# A helical minibinder on a LytTR family regulator

The surface covered by this binder was made mostly of β-strands, with a little adjoining loop, and mixed aromatic and aliphatic side chains with polar and charged ones. It belonged to a LytTR family transcriptional regulator from Spirosoma profusum, possibly just one domain of that protein. All structures and binding effects here were computed, and none was measured.

Target sequence: METIELRGTKSRRRVEIRFIEYCVSDGNYTYVYLKGEQPVLMAKTLLRFAEQLPNFIRIHKGTLVNPAHIIGHRSQKGNVLVCLSGDRALLVSRRRATGFRQQLFGQTN

Starting binder, 65 residues: SSKLIEKVKKKVARKIEILVQSKGGSMSLEELKEILEIIKKFPDSSSRRQAIEILEVLIEEAENQ

Co-folded model of the target and the binder:
Amino acid sequence: METIELRGTKSRRRVEIRFIEYCVSDGNYTYVYLKGEQPVLMAKTLLRFAEQLPNFIRIHKGTLVNPAHIIGHRSQKGNVLVCLSGDRALLVSRRRATGFRQQLFGQTN
Amino acid sequence: SSKLIEKVKKKVARKIEILVQSKGGSMSLEELKEILEIIKKFPDSSSRRQAIEILEVLIEEAENQ
Repeated sequence: METIELRGTKSRRRVEIRFIEYCVSDGNYTYVYLKGEQPVLMAKTLLRFAEQLPNFIRIHKGTLVNPAHIIGHRSQKGNVLVCLSGDRALLVSRRRATGFRQQLFGQTN
Repeated sequence: SSKLIEKVKKKVARKIEILVQSKGGSMSLEELKEILEIIKKFPDSSSRRQAIEILEVLIEEAENQ
């Protein structure tokens, strides 16, 4: 099982990568959303954290998603939302929408 | 002061964005529209823009059902 260290402001914690659902940038910090838990605020930028998570998909400038937790997507007028469990709806930037479909689905056309 | 009010508005916009991300898929059409009207009154921010884009997708989808 793969683990990664989450470095908070006053604590450190190792978590299994499979439990990370998505991450959201907040300045020089990153909110890490964990399955079944409250999010952890990590003292690391989203870009630096993304380097440690090569299988995650950057769907928006400030959003990194674990594709293992994606259960669907919705789209209207060029806007794409990624759906996770718990009724989560995460926006895919228009710039990244085409690449997201290819990366997630492997395009079977 | 006006600077305190601006900080509060940015904080609230961020909380609205988080709420919409985490529960937007289960909100009723009425709830979605109420939140949209509220967030539209906030000053421009990344949180405001993201929340509006998510809400518009969810509202349009709900109206088509």

Each variant was built on the best design so far, called the reference, and compared with it. Swaps were always in the binder, and were kept only where stated. The first reference was the starting design, which the model could not place reliably on the target.

## Binder helices 1 and 3

If the binder took on glutamine 21 to isoleucine and serine 22 to tryptophan, both in helix 1, its engagement with the target was predicted to be impaired. Both swaps added hydrophobic surface, but neither design had a dependable placement, so no contacts could explain the result.

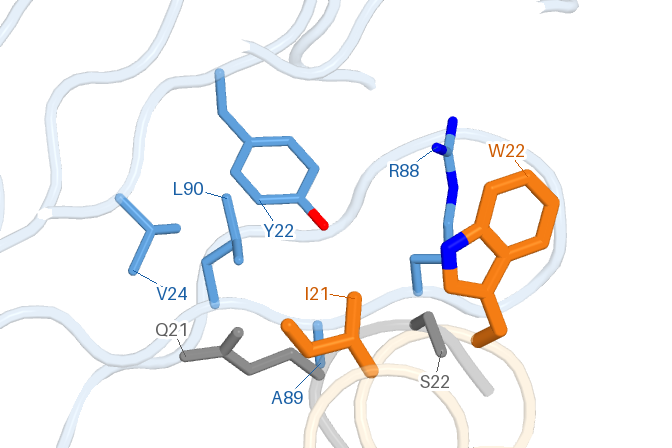
Glutamine 21 to isoleucine and serine 22 to tryptophan with target Tyr22, Val24, Arg88 and Leu90; close-ups show old side chains in gray, new ones in orange and target residues in blue. Throughout, dashed lines are the polar contacts of just the one model drawn; the text goes by what most predictions agree on, which may be fewer bonds.

Isoleucine 54 to alanine was tried with glutamate 61 to arginine in helix 3, and binding dropped, per the model. One swap trimmed a hydrophobic side chain and the other reversed a charge. The placement stayed uncertain, leaving the cause open.

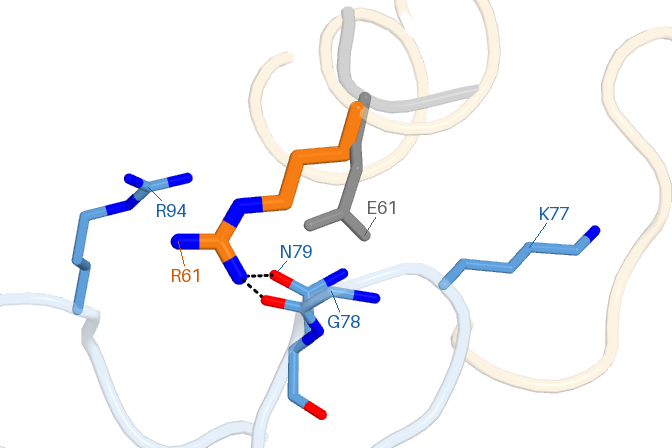
Glutamate 61 to arginine with target Lys77, Asn79 and Arg94, the old binder laid onto the new pose.

For isoleucine 18 to methionine in helix 1, predicted binding was higher. The binder now had a credible placement, with Met18 resting against target Tyr31. Methionine is longer and more flexible than isoleucine, and its sulfur sits well against aromatic rings, which may have let it fit that tyrosine. This variant became the reference.

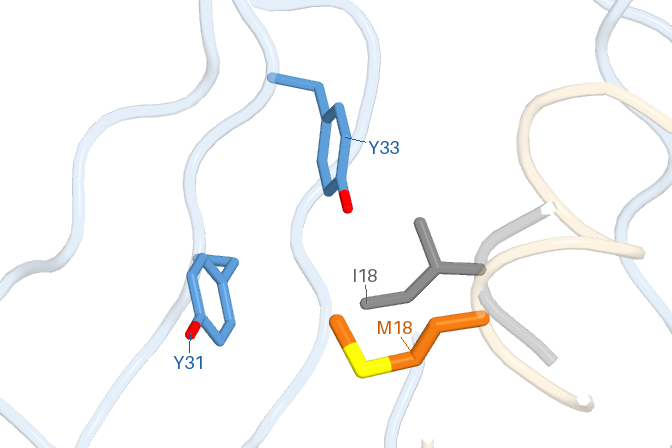
Isoleucine 18 to methionine with target Tyr31 and Tyr33.

Per the model, binding moved downward after isoleucine 54 to leucine and leucine 58 to histidine in helix 3. In the reference, Ile54 lay against target Leu81 and Leu91, and Leu58 against target Arg74, Leu81 and Ala89. The variant could not be placed with confidence. Either the altered branching or the more polar histidine could have disturbed this largely hydrophobic patch.

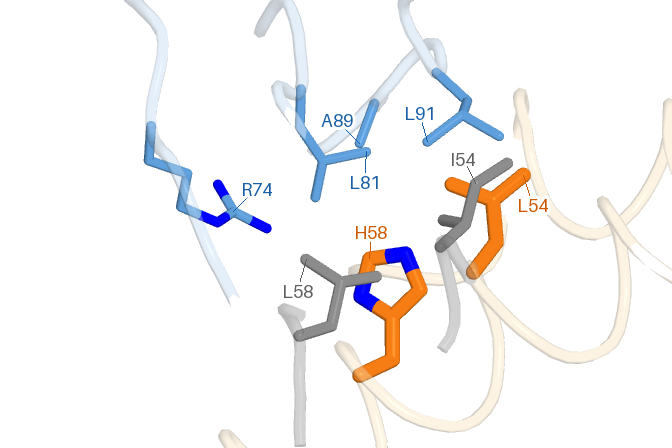
Isoleucine 54 to leucine and leucine 58 to histidine with target Arg74, Leu81, Ala89 and Leu91.

## Around target Tyr31, Asp87 and Arg88

If helix 1 took on methionine 18 to glutamine and lysine 23 to glutamine, engagement was expected to be severely impaired. Met18 had covered target Tyr31, while Lys23 had only grazed target Asp87. No reliable pose survived. Putting a polar amide beside the tyrosine ring seemed the likelier cause, though the swaps were not separated.

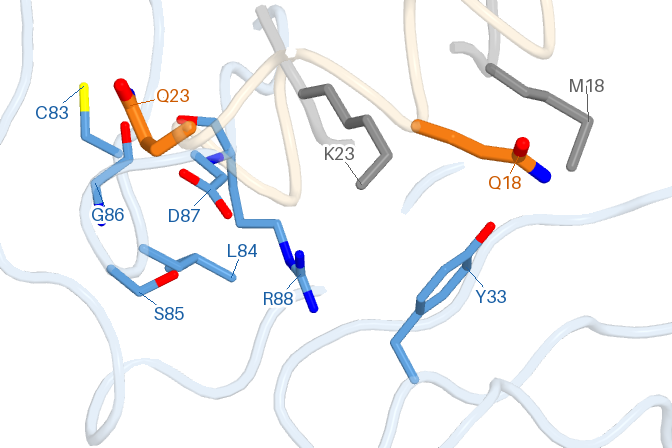
Methionine 18 to glutamine and lysine 23 to glutamine with target Tyr33, Gly86, Asp87 and Arg88, the variant laid onto the earlier design's pose.

Serine 22 to threonine was tried alone in helix 1, and modelled binding fell. Ser22 had made a backbone hydrogen bond to target Arg88, and with threonine the placement became doubtful. Threonine has the same backbone groups, so the contact alone did not explain this; its branched side chain may have shifted the local geometry.

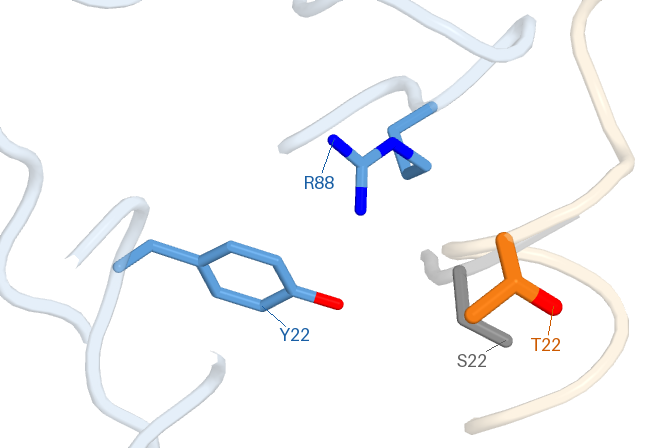
Serine 22 to threonine with target Tyr22 and Arg88.

For glycine 25 to glutamine in helix 1 with valine 57 to alanine in helix 3, predicted binding was much lower. Gly25 had shared a main-chain hydrogen bond with target Asp87, and Val57 had nestled among target Gln76, Asn79 and Leu81. The variant had no trustworthy pose. Alanine may have left a gap, or glutamine may have suited its surroundings poorly.

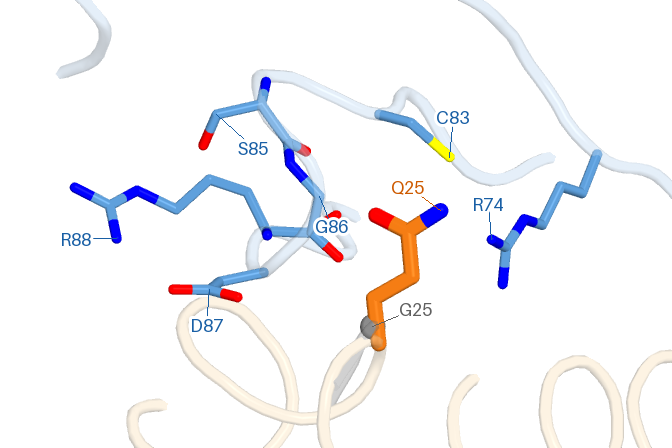
Glycine 25 to glutamine with target Arg74, Cys83, Asp87 and Arg88, the variant laid onto the earlier design's pose.

## Around target Ser25, His60 and Leu90

Per the model, binding declined after arginine 14 to alanine in helix 1 and glutamate 53 to leucine in helix 3. Arg14 had hydrogen-bonded to the backbone of target Ser25, and Glu53 had leaned on target Asn79 and Leu91. The placement became unreliable. Alanine could not supply that side-chain bond, but leucine may also have contributed.

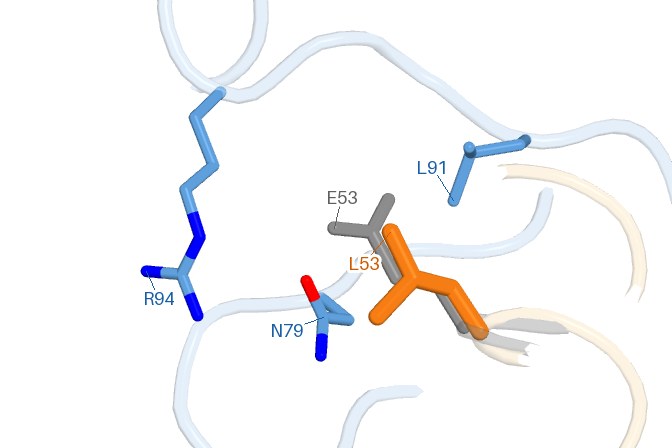
Glutamate 53 to leucine with target Asn79, Leu91 and Arg94.

If the binder took on arginine 14 to lysine and, in helix 3, glutamine 50 to aspartate, engagement was predicted to be enhanced. Lys14 kept the bond to the target Ser25 backbone and also touched target Asp26, a suitable neighbor for a positive charge. Gln50 had simply rested against target His60 and Leu91, whereas Asp50 hydrogen-bonded to the histidine and still touched the leucine.

Elsewhere, binder Lys15 gained a hydrogen bond to target Tyr31, and binder Gly24 lost its main-chain bond with target Asp87. Neither swap could be credited alone, and both went into the new reference.

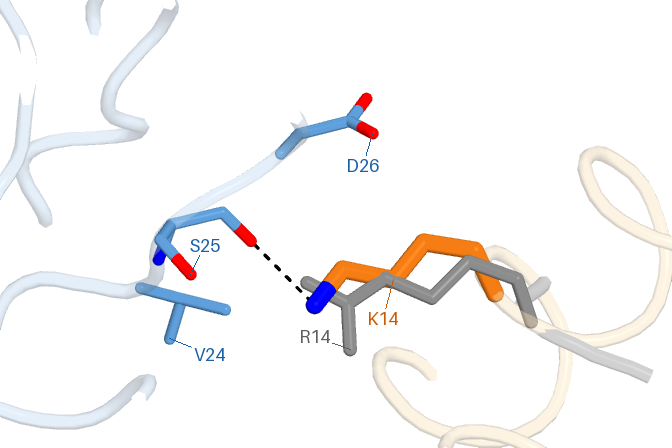
Arginine 14 to lysine with target Val24, Ser25 and Asp26.

Glutamine 21 to phenylalanine was tried in helix 1, and computed binding dropped sharply. Gln21 had made a main-chain hydrogen bond with target Ala89 while lying against target Leu90. With phenylalanine, the model found no convincing placement. Perhaps the rigid ring could not fit where the two backbones came so close.

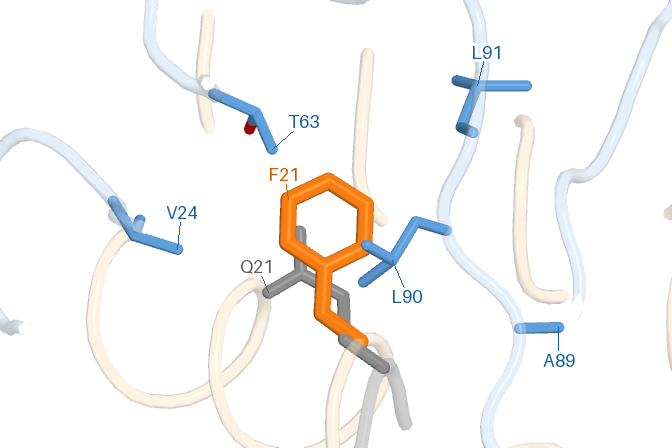
Glutamine 21 to phenylalanine with target Val24, Thr63, Ala89 and Leu90.

## Around target Cys83, Asn79 and Leu91

For glycine 25 to methionine with glutamate 53 to phenylalanine, predicted binding was lower. Met25 kept the main-chain bond with target Asp87 and added packing against target Cys83, Asp87 and Ala89. Phe53 touched target Asn79 and Leu91, where Glu53 in this reference touched only the leucine.

Farther along helix 3, binder Leu58 left target Leu81. Binder Glu60 gave up its salt bridge with target Lys77 and traded packing for a hydrogen bond at target Gln76. The bulky ring may have nudged the helix out of position.

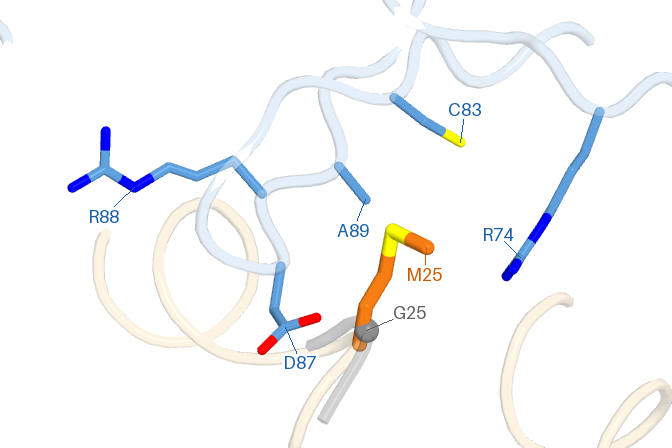
Glycine 25 to methionine with target Cys83, Asp87, Arg88 and Ala89.

Per the model, binding moved steeply downward after valine 57 to tyrosine in helix 3. Tyr57 kept valine's contacts with target Gln76 and Leu81, but touched target Arg74 instead of Asn79. Binder Ile54 and Leu58 both lost target Leu81, and binder Glu61 lost target Arg74. Despite a new salt bridge from binder Glu53 to target Arg94, the large ring seemed to have pried its neighbors off the surface.

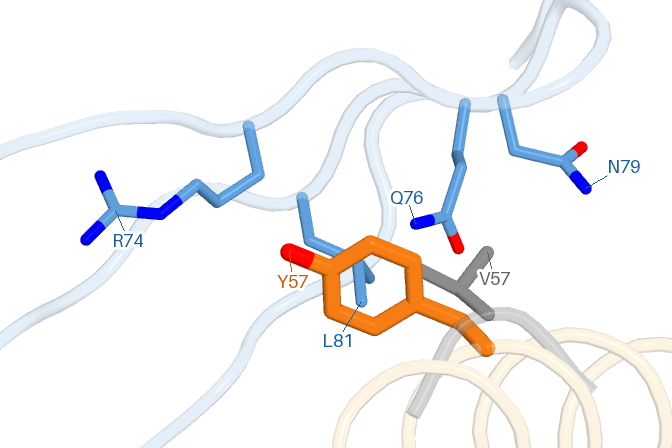
Valine 57 to tyrosine with target Arg74, Gln76, Asn79 and Leu81.

If the binder took on methionine 18 to isoleucine and glutamate 53 to glutamine, engagement was expected to be greatly impaired. Met18 had contacted target Tyr31 and Glu53 target Leu91, but the variant's position was uncertain. This fitted the earlier preference for methionine over isoleucine, although glutamine's share was unknown.

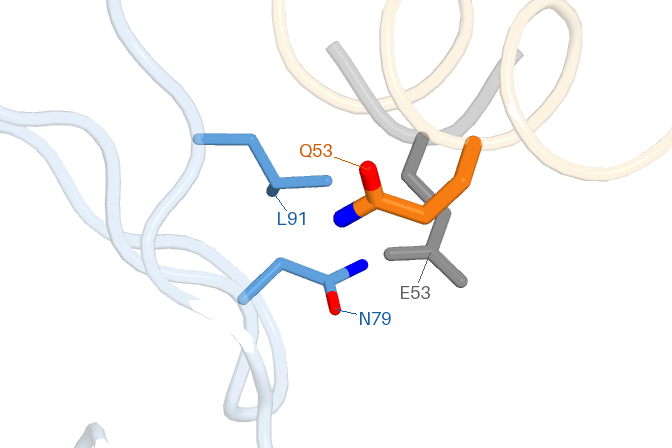
Glutamate 53 to glutamine with target Asn79 and Leu91, the variant laid onto the earlier design's pose.

Lysine 14 to glutamate was tried with aspartate 50 to glutamine, and binding plunged, per the model. The reference's hydrogen bonds to target Ser25 and His60 gave way to an unreliable placement. Glutamate could not donate lysine's bond and may have been repelled by target Asp26. Gln50 had been compatible with a pose earlier, so suspicion fell more on Glu14, without proof.

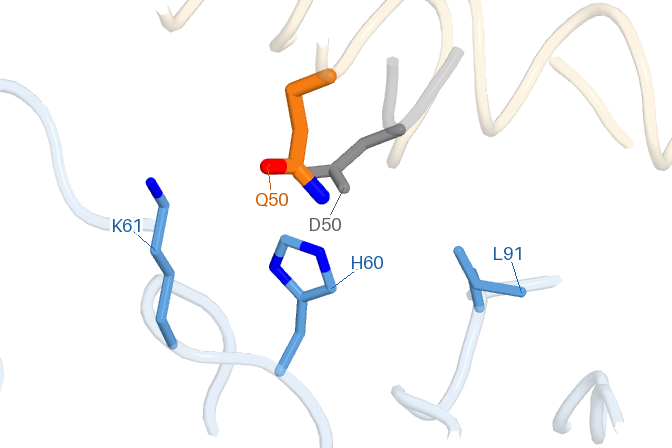
Aspartate 50 to glutamine with target His60, Lys61 and Leu91.

For glutamate 53 to methionine alone, predicted binding was far lower. Glu53 had rested against target Leu91, and the variant could not be positioned dependably. The contacts did not explain why, but hydrophobicity alone was evidently not enough here.

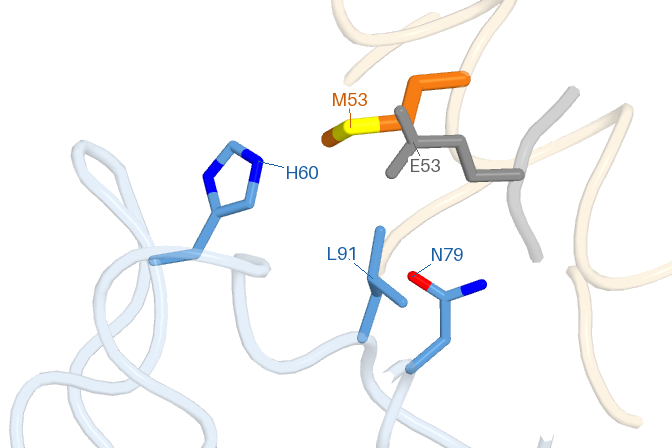
Glutamate 53 to methionine with target His60, Asn79 and Leu91.

Per the model, binding moved strongly upward after glycine 25 to methionine with glutamate 53 to isoleucine. Met25 again kept the main-chain bond and lay against target Cys83, Asp87 and Ala89, while Ile53 added target Asn79 to the Leu91 contact. Binder Ser22 and Gly24 regained backbone hydrogen bonds to target Arg88 and Asp87, respectively, though binder Glu60 lost its salt bridge with target Lys77.

Only position 53 distinguished this from the Met25 and Phe53 variant, so isoleucine was favored over phenylalanine. Its compact, branched shape probably fitted without displacing binder Leu58. Met25's own contribution was not isolated. Both swaps entered the reference.

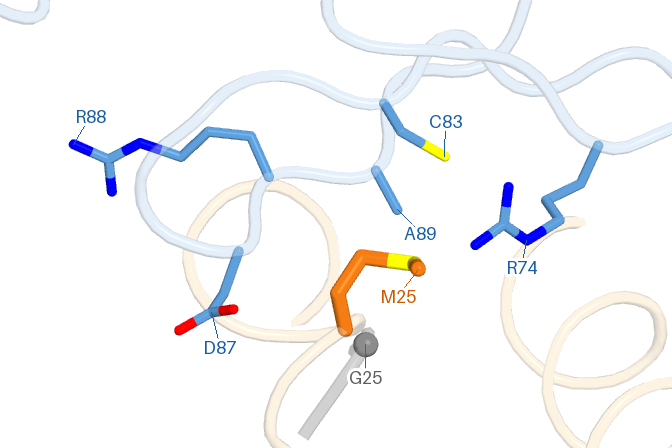
Glycine 25 to methionine with target Arg74, Cys83, Asp87 and Ala89.

If this reference took on glutamine 21 to phenylalanine, engagement was predicted to be severely impaired. Gln21 had still bonded to the target Ala89 backbone and touched target Leu90, and the ring again left no credible pose. The improvements elsewhere had not made it tolerable.

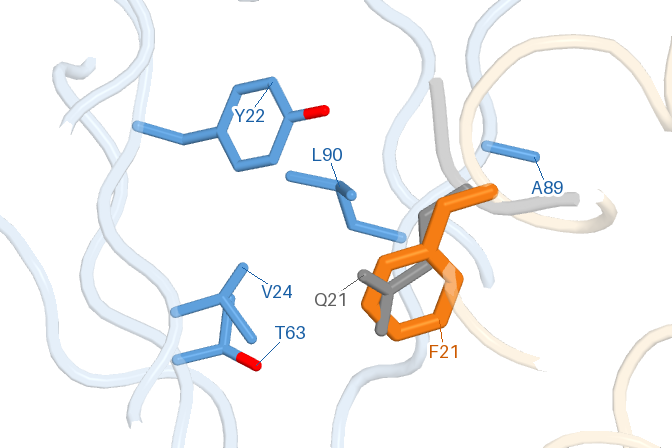
Glutamine 21 to phenylalanine with target Tyr22, Val24, Ala89 and Leu90.

## The whole interface

The best design carried Lys14, Met18, Met25, Asp50 and Ile53. It had a confidently modelled interface and was predicted to bind far better than the start.

Final binder: SSKLIEKVKKKVAKKIEMLVQSKGMSMSLEELKEILEIIKKFPDSSSRRDAIIILEVLIEEAENQ

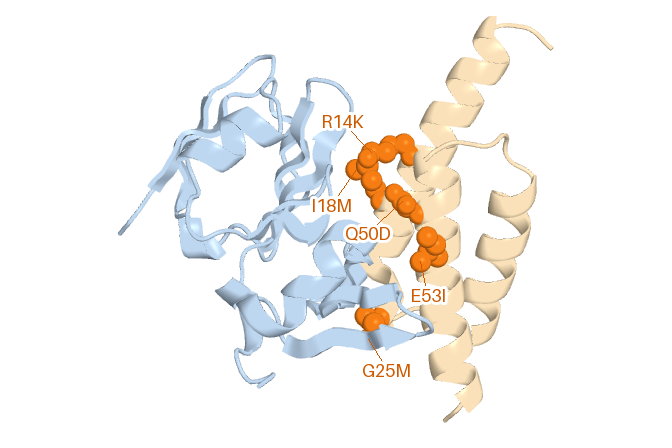
The final complex, with the target in pale blue, the binder in pale orange and side chains that differ from the start as orange spheres.

On helix 1, the predictions favored a positive hydrogen-bond donor at 14 facing target Ser25 and Asp26, and flexible Met18 against target Tyr31, with Lys15 bonding to the same tyrosine. Binder Gln21, Ser22, Gly24 and Met25 made backbone hydrogen bonds with target residues 87 to 89, and Met25 also covered target Cys83.

On helix 3, they favored an acceptor, Asp50, at target His60, followed by branched aliphatic side chains. Binder Ile53, Ile54, Val57 and Leu58 together covered target Leu81 and Leu91, while binder Glu60 and Glu61 flanked them at target Gln76 and Arg74.

The clearest things to avoid, by these predictions, were phenylalanine at 21, threonine at 22, methionine or phenylalanine at 53, and tyrosine at 57. Glutamate at 14 and glutamine at 18 were also suspect, though tested only alongside other swaps. Overall, the model preferred close backbone pairing and hydrophobic side chains of the right shape to added bulk.